A design review of a minibinder against Paracoccaceae acylphosphatase

The binder covered a patch of Paracoccaceae acylphosphatase made up of two strands, their adjoining loops and one face of a helix. All structures and binding effects described here came from computation rather than measurement.

Target sequence: MTDRIAIRVRVSGRVQGVGFRAWTVAQAAALGLSGSVRNEADGAVLALLTGPEDRVARMLDALQEGPAPARVATVETTPGDWPAETGFRILR

Starting binder, a 64-residue minibinder: DPYIGFKMIKRKNYVLIVLRARDGRPYGLSFARSKSEDDLRAYLRANGVGEKLAEEILKEFRKR

Computed backbone of the complex, before any changes:
């Protein structure tokens, strides 16, 4: 029942300069997810998440809030690319 | 139609839609429960979901 999925997540709001990327790495690592996170030029944070659907759902729950300094306005998704490698990293 | 099936995981404020492609690979898509069915239909179309499967997803979305 637990399928692995890939999802691309765009987080908007007051989300850059507040430790969002480092927090995302820590949360994703704790959940055993692979993928990446980066800042976008328009002020959003873009994450690629792959892993068991229940773990991805828990990550999406956390992304609704972000770290304490953040003010998340929206969480938008599209189908994600499947990454070639495991692990979760910041892509700048 | 590139997607042949779906599963919906309902969360407090959004649904996670797992789309299954013809090649067997699953993809995730989330959608806020507060948004309209018209918004969901448009979003599914924008992400390549065919009309038949989109209607099935909308039926599941309507369930409380």
């Amino acid at each position: 029942m637990t399928d692995r999925i890939a999802i691309r997540v765009r987080v908007s709001g007051r989300v850059q300069g507040v430790g969002f990327r480092a927090w995302t790495v820590a949360q994703a690592a704790a959940l055993g997810l692979s993928g990446s996170v980066r800042n976008e030029a328009d002020g959003a944070v873009l994450a690629l998440l792959t892993g068991p659907e229940d773990r991805v759902a828990r990550m999406l729950d956390a992304l609704q809030e972000g770290p304490a300094p953040a003010r998340v306005a929206t969480v938008e998704t599209t189908p994600g690319d499947w990454p070639a490698e495991t692990g979760f990293r910041i892509l700048r | 139609d590139p997607y042949i099936g779906f599963k919906m995981i309902k969360r407090k404020n959004y649904v996670l839609i797992v789309l299954r492609a013809r090649d067997g690979r699953p993809y995730g898509l989330s959608f806020a429960r507060s948004k309209s069915e018209d918004d969901l239909r448009a979003y599914l179309r924008a992400n390549g979901v065919g009309e038949k499967l989109a209607e099935e997803i909308l039926k599941e979305f309507r369930k409380r």

The target's strands presented I5, A6 and T77 to P79, with D3, G80 and W82 in nearby loops. Its helix offered nonpolar A57 and L60 between acidic E53 and D61. The binder's first two strands and the loop joining them met this helix and the region around D3 and I5, while its third strand lay against I5, A6 and the stretch from T77 to W82. Each trial made one or more swaps in the parent sequence, meaning the best design up to that point, and was compared with it.

Trial 1. The sequence containing G to L at position 28 was predicted to bind the target more loosely. In the parent sequence, this third-strand glycine made a backbone-to-backbone hydrogen bond with target A6. With leucine, the binder could not be placed reliably. Such a bond needs the chains to come close, and a side chain probably got in the way.

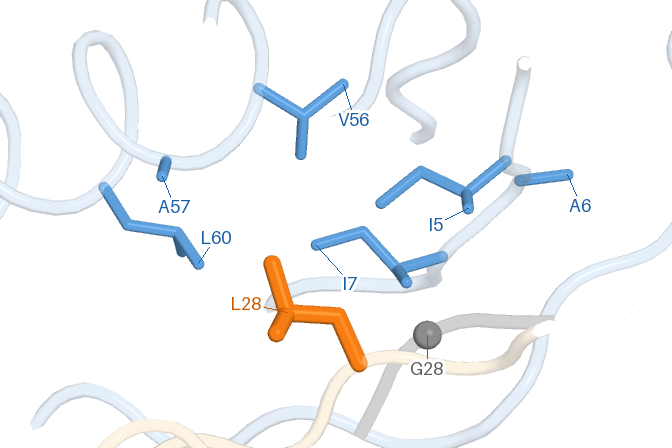
G to L at position 28 near target I5, A6 and I7, with the old side chain in gray, the new one in orange and target residues in blue. Only one of the repeated predictions is pictured each time, with dashes for its possible hydrogen bonds; a bond that most other predictions lack is treated as absent in the text.

Trial 2. S to A at position 30 was computed to be about neutral for binding, and was not kept. This third-strand serine had hydrogen-bonded to target T77 through both its backbone and its side chain. Alanine retained only the backbone bond, which suggested that the hydroxyl contributed little.

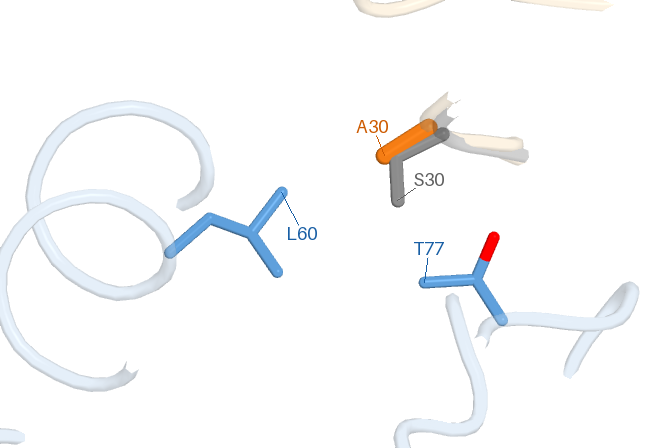
S to A at position 30, with target L60 and T77.

Trial 3. The variant with R to L at position 25 and G to N at position 28 was predicted to bind far less strongly than the parent sequence. Both sites lay in the third strand, where R25 had rested against target W82 and G28 had bonded to A6. No dependable complex emerged. Position 28 was again a suspect, though this pair could not separate the two effects.

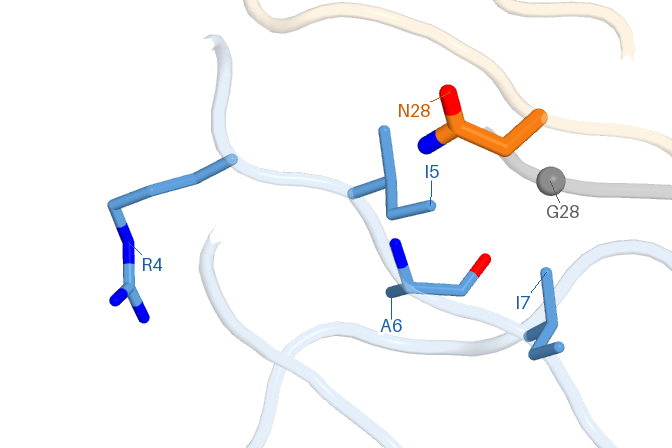
G to N at position 28, with target R4, I5, A6 and I7.

Trial 4. As I read the prediction, P to W at position 26 with Y to W at position 27 was close to a non-event for binding. In the third strand, binder P26 had packed against target I5 and W82, with a backbone hydrogen bond to W82. W26 instead touched D3 and I5 and bonded to the A6 backbone. W27 kept the tyrosine's contacts with P79, G80 and W82 and added A6 and D81, while binder L16 reached L60. The larger rings brought new contacts without a clear benefit, and neither was kept.

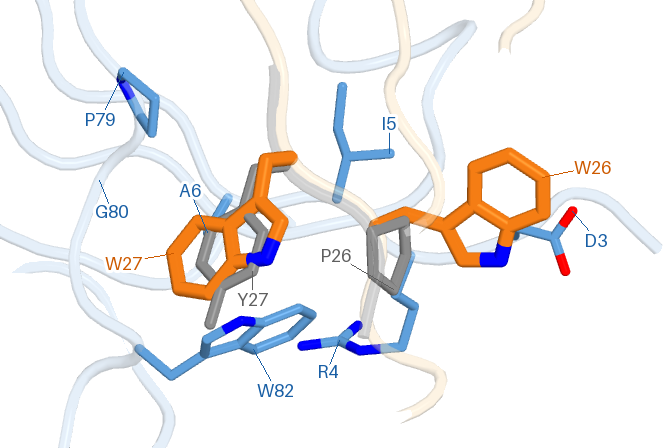
P to W at position 26 and Y to W at position 27, with target D3, I5, A6, P79, G80 and W82.

Trial 5. The sequence containing I to L at position 9 and G to R at position 28 was predicted to bind much more loosely. Binder I9, in the first strand, had packed against target E53, and G28 had bonded to A6. The variant's position on the target was uncertain. A long, charged arginine seemed the likelier cause than an exchange between leucine isomers, but neither was tested alone.

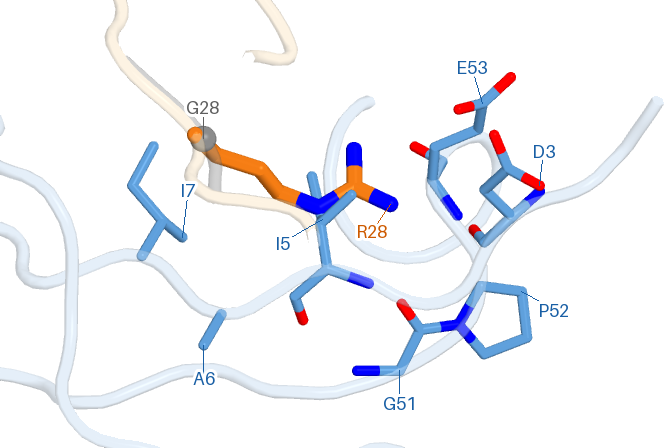
G to R at position 28, with the variant laid onto the earlier design's pose near target I5, A6, I7 and E53.

Trial 6. S to D at position 30 was roughly neutral for modelled binding. Aspartate preserved the serine's hydrogen bonding to target T77 and added packing against T77 and L60. Elsewhere, binder Y14 gained packing on D61, while P26 lost its backbone bond to W82. The site appeared to tolerate a negative charge without rewarding it, and serine stayed.

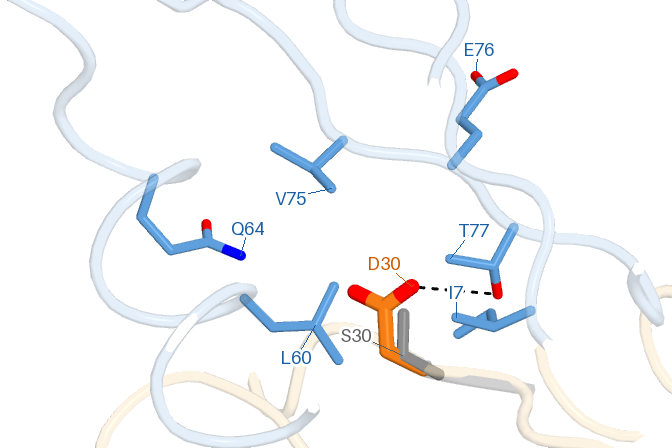
S to D at position 30, with target L60, Q64 and T77.

Trial 7. The variant with S to N at position 30 was expected to bind about as strongly as the parent sequence. Asparagine made the same kinds of hydrogen bond to target T77 and also packed against it. Serine, alanine, aspartate and asparagine all shared the backbone bond, so that probably mattered more than the side chain.

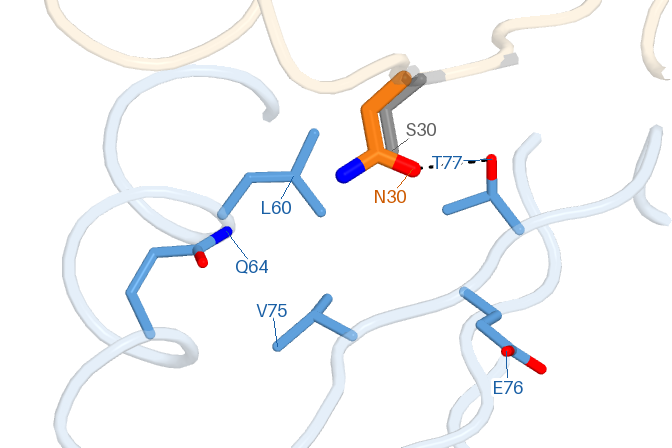
S to N at position 30, with target L60, Q64 and T77.

Trial 8. To my eye, R to M at position 11 with R to I at position 25 was a predicted loss for binding. Binder R11, in a loop, had lain against target A57 and formed a salt bridge with D61, while R25 had packed on W82. The variant found no convincing placement. Methionine cannot form a salt bridge, and isoleucine lacks arginine's reach, so either swap could have been responsible.

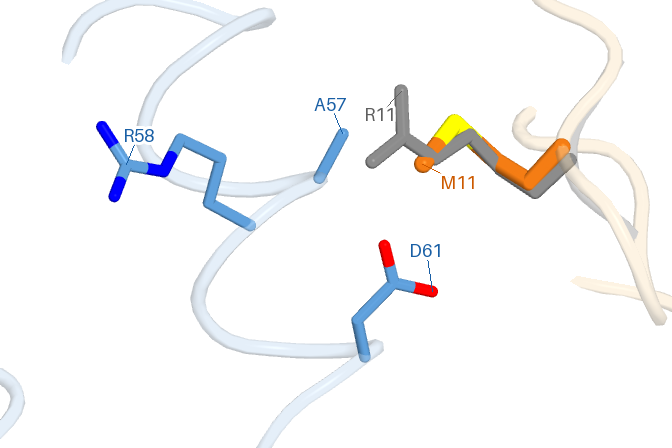
R to M at position 11, with target A57, R58 and D61.

Trial 9. The sequence containing L to W at position 16 was computed to bind the target more loosely. This second-strand leucine had touched both I5 on the target's strand and A57 on its helix. With tryptophan, the binding arrangement was unresolved. The rigid indole was probably too bulky for a space that suited leucine.

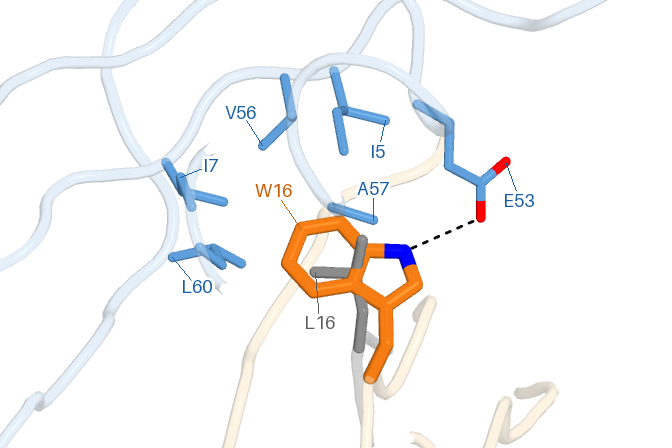
L to W at position 16, with target I5, V56, A57 and L60.

Trial 10. G to V at position 28 was predicted to be unfavorable for binding. The parent sequence's backbone bond to target A6 gave way to a complex too uncertain to interpret. Valine normally suits strands well, so a lack of room seemed a better explanation than strand preference.

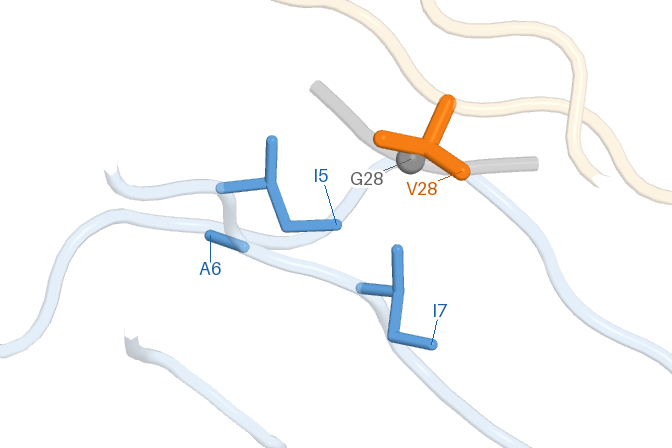
G to V at position 28, with target I5, A6 and I7.

Trial 11. The variant with L to I at position 29 was predicted to bind more strongly, and became the parent sequence. Leucine in this third-strand position had packed against target T78, whereas isoleucine reached both T78 and P79. Branching nearer the backbone may have fitted that surface better and helped to hold the strand extended.

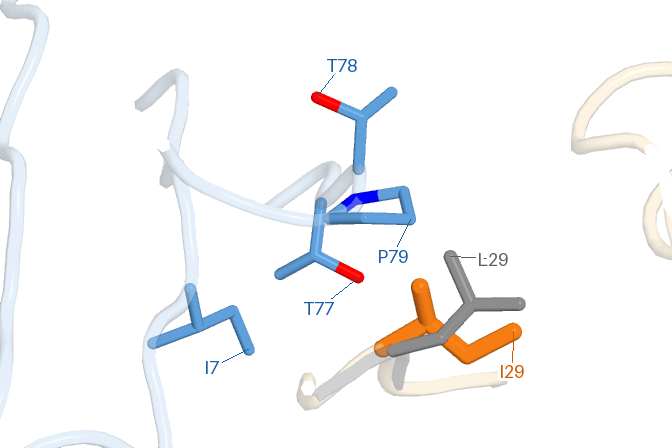
L to I at position 29, with target T77, T78 and P79.

Trial 12. The way I saw it, P to G at position 26 was a large gain for predicted binding, and it was carried forward. Glycine gave up the proline's packing on target I5 and W82, kept the backbone bond to W82 and added one to the A6 backbone. Binder L16 gained contact with L60 and V18 with E53, while R20 lost its salt bridge to D3. Unlike proline, glycine has a backbone NH to donate, which may have improved strand pairing. Yet W26 had also bonded to A6 in trial 4 without a gain, so glycine's small size or its retained bond to W82 probably mattered too.

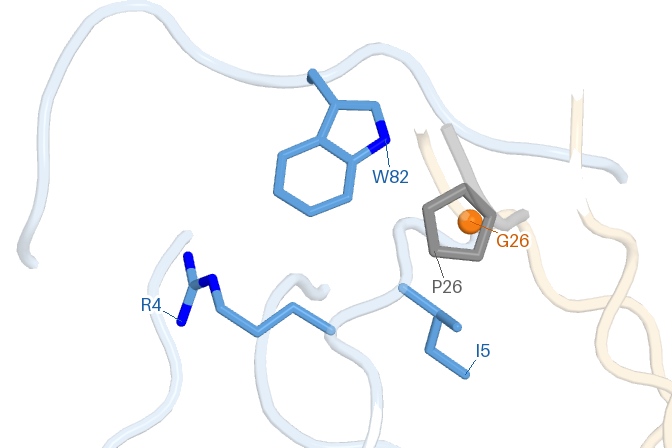
P to G at position 26, with target R4, I5 and W82.

Trial 13. The sequence containing G to N at position 28 was predicted to bind far more loosely. Where glycine had bonded to target A6, asparagine left the binder without a trustworthy placement. This swap was therefore damaging without the position 25 swap of trial 3, albeit in a newer parent sequence. A polar side chain appeared no easier to accommodate than a nonpolar one.

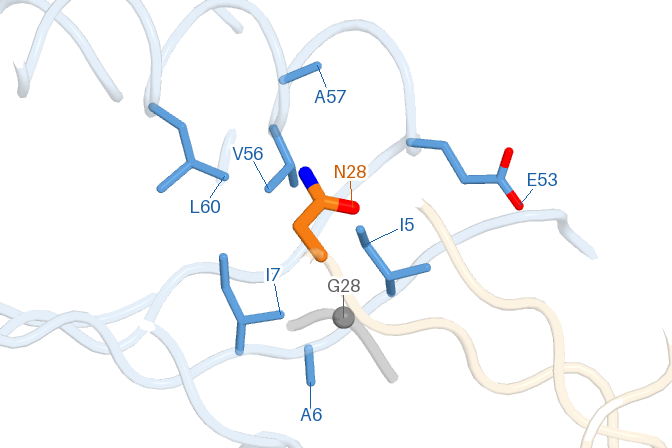
G to N at position 28, with target I5, A6, I7 and A57.

Trial 14. F to I at position 31 was computed to be about neutral for binding, and was not adopted. Neither residue at this third-strand position made lasting contact with the target. Binder R20 regained its salt bridge to D3 and packed against it, with no evident benefit.

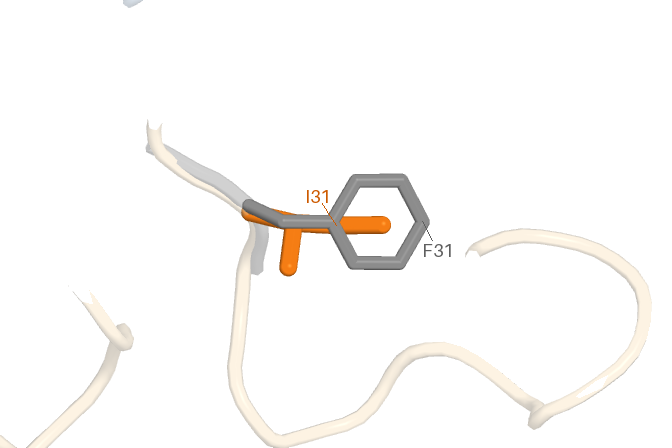
F to I at position 31, with no target residue close enough to be drawn.

Trial 15. The variant with G to W at position 28 was expected to bind much less strongly than the parent sequence. Glycine's bond to target A6 could no longer be assessed, because no credible complex formed in the prediction. The largest side chain fitted the same inference as the others, that this site had little space to spare.

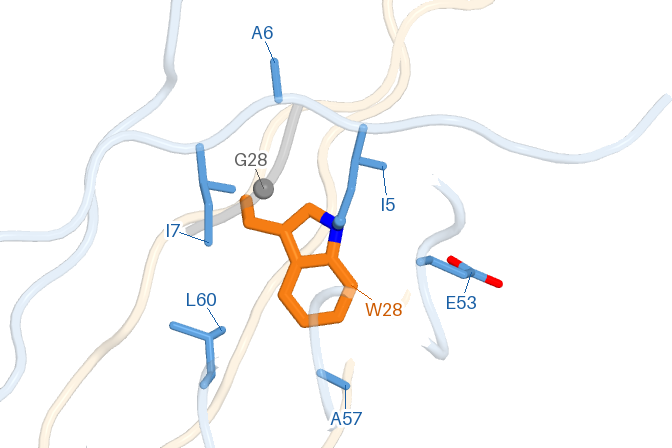
G to W at position 28, with target I5, A6, I7 and L60.

Trial 16. I took Y to F at position 14 with G to W at position 28 to be a large predicted loss for binding. Binder Y14, in the second strand, had hydrogen-bonded to target D61 and the A57 backbone and packed against L60 and Q64. Neither those contacts nor the bond from position 28 to A6 could be followed in the poorly defined complex. Tryptophan alone had caused a large loss, so little could be learned about phenylalanine.

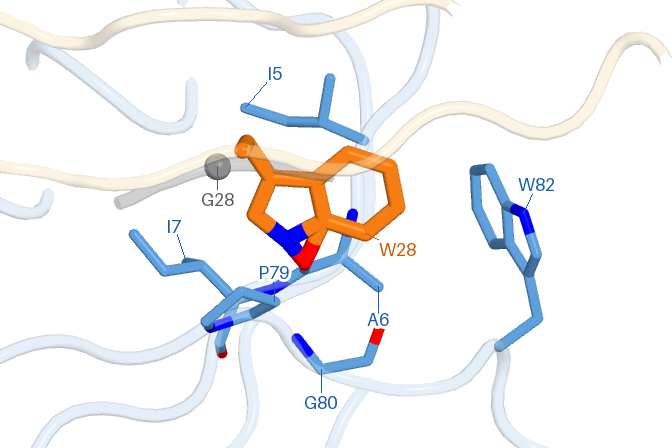
G to W at position 28, with target I5, A6, P79 and W82.

Trial 17. The sequence containing R to H at position 11 and L to M at position 16 was modelled as binding far more loosely. Histidine, shorter and usually uncharged, lost the arginine's salt bridge to target D61 and only grazed A57. Methionine kept A57 and touched V56, but lost the leucine's contacts with I5 and L60. Binder Y14 also left L60 and V18 left E53, although R20 recovered its bridge to D3. A weaker hold on the helix plausibly explained the result, but the blame could not be divided between the swaps.

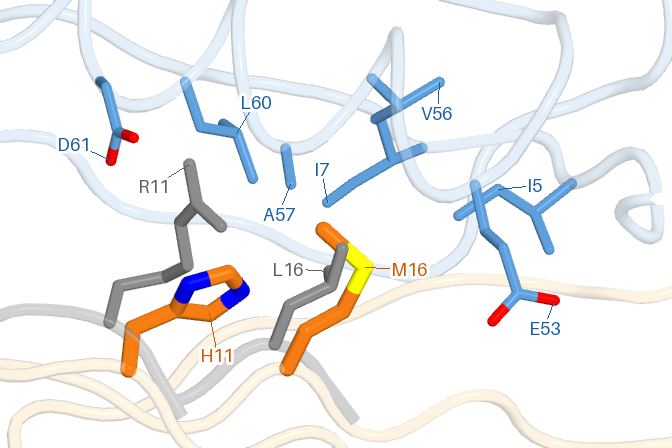
R to H at position 11 and L to M at position 16, with target I5, V56, A57, L60 and D61.

Trial 18. Y to K at position 27 was about neutral for predicted binding, so tyrosine stayed. Lysine packed against the same target residues, P79, G80 and W82, and added a hydrogen bond to the G80 backbone. Binder V18 and R20 gained contact with D3, including a salt bridge from R20, while L16 lost L60. Lysine's long hydrocarbon stem could apparently stand in for the ring.

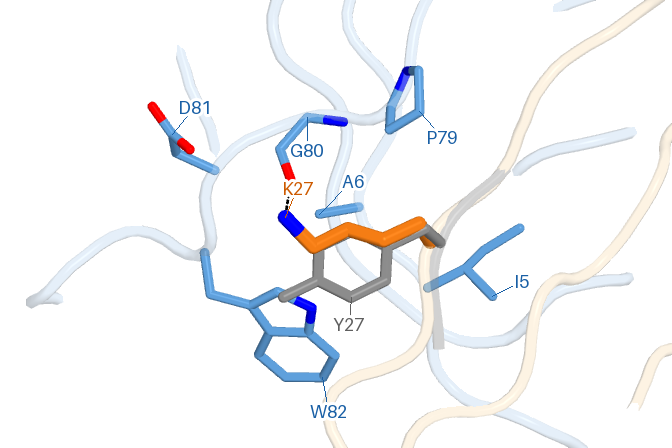
Y to K at position 27, with target P79, G80, D81 and W82.

Trial 19. The variant with Y to F at both positions 14 and 43 was predicted to bind more strongly than the parent sequence, and both swaps were kept. Binder F14 packed against target L60 and D61, without the tyrosine's hydrogen bonds or its contact with Q64. In the binder's first helix, Y43 had hydrogen-bonded to T77, whereas F43 hardly reached it. L16 also lost L60. The contacts did not explain the gain. Removing hydroxyls may have lowered the cost of shedding water, but neither swap could be credited separately.

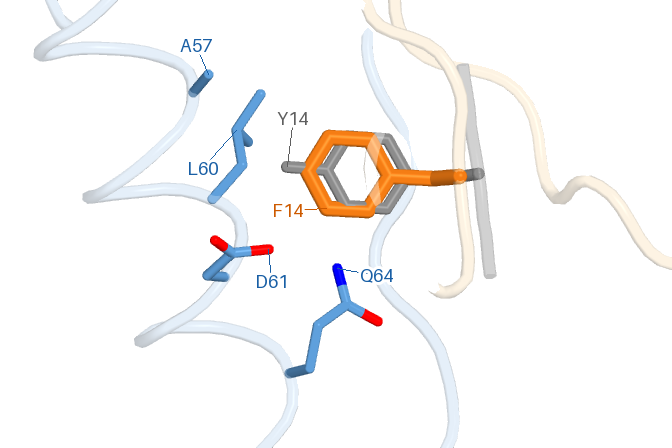
Y to F at position 14, with target A57, L60, D61 and Q64.

The best design came from trial 19 and carried L to I at position 29, P to G at position 26, and Y to F at positions 14 and 43. It was predicted to bind far better than the starting binder, with a confidently modelled interface.

Final binder: DPYIGFKMIKRKNFVLIVLRARDGRGYGISFARSKSEDDLRAFLRANGVGEKLAEEILKEFRKR

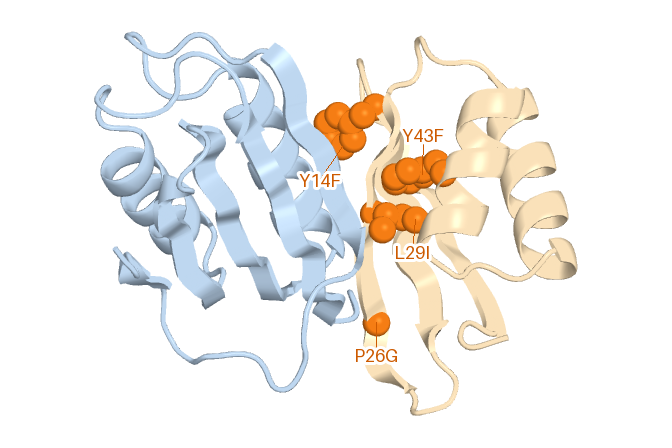
The whole final complex, with the target in pale blue, the binder in pale orange and the side chains that differ from the start as orange spheres.

For this target, the predictions favored a binder strand lying close against the A6 backbone. That meant glycine at binder position 28, where every replacement tried came with a predicted loss, and glycine rather than proline at position 26. Beside them, isoleucine at position 29 was preferred against target T78 and P79. Position 27 accepted aromatic rings or lysine along P79, G80 and W82, and position 30 accepted several small or polar residues while keeping its backbone bond to T77.

Toward the target's helix, the predictions favored leucine over tryptophan at binder position 16, and phenylalanine at position 14 when paired with phenylalanine at 43. Arginines were best retained at position 11, opposite target D61, and position 25, against W82, though they were only ever replaced alongside other swaps. Binder K7 and I9 also met E53 in the final design, but their individual value was not established. The main things to avoid were a side chain at position 28, extra bulk at position 16, and the assumption that more contacts would mean tighter predicted binding.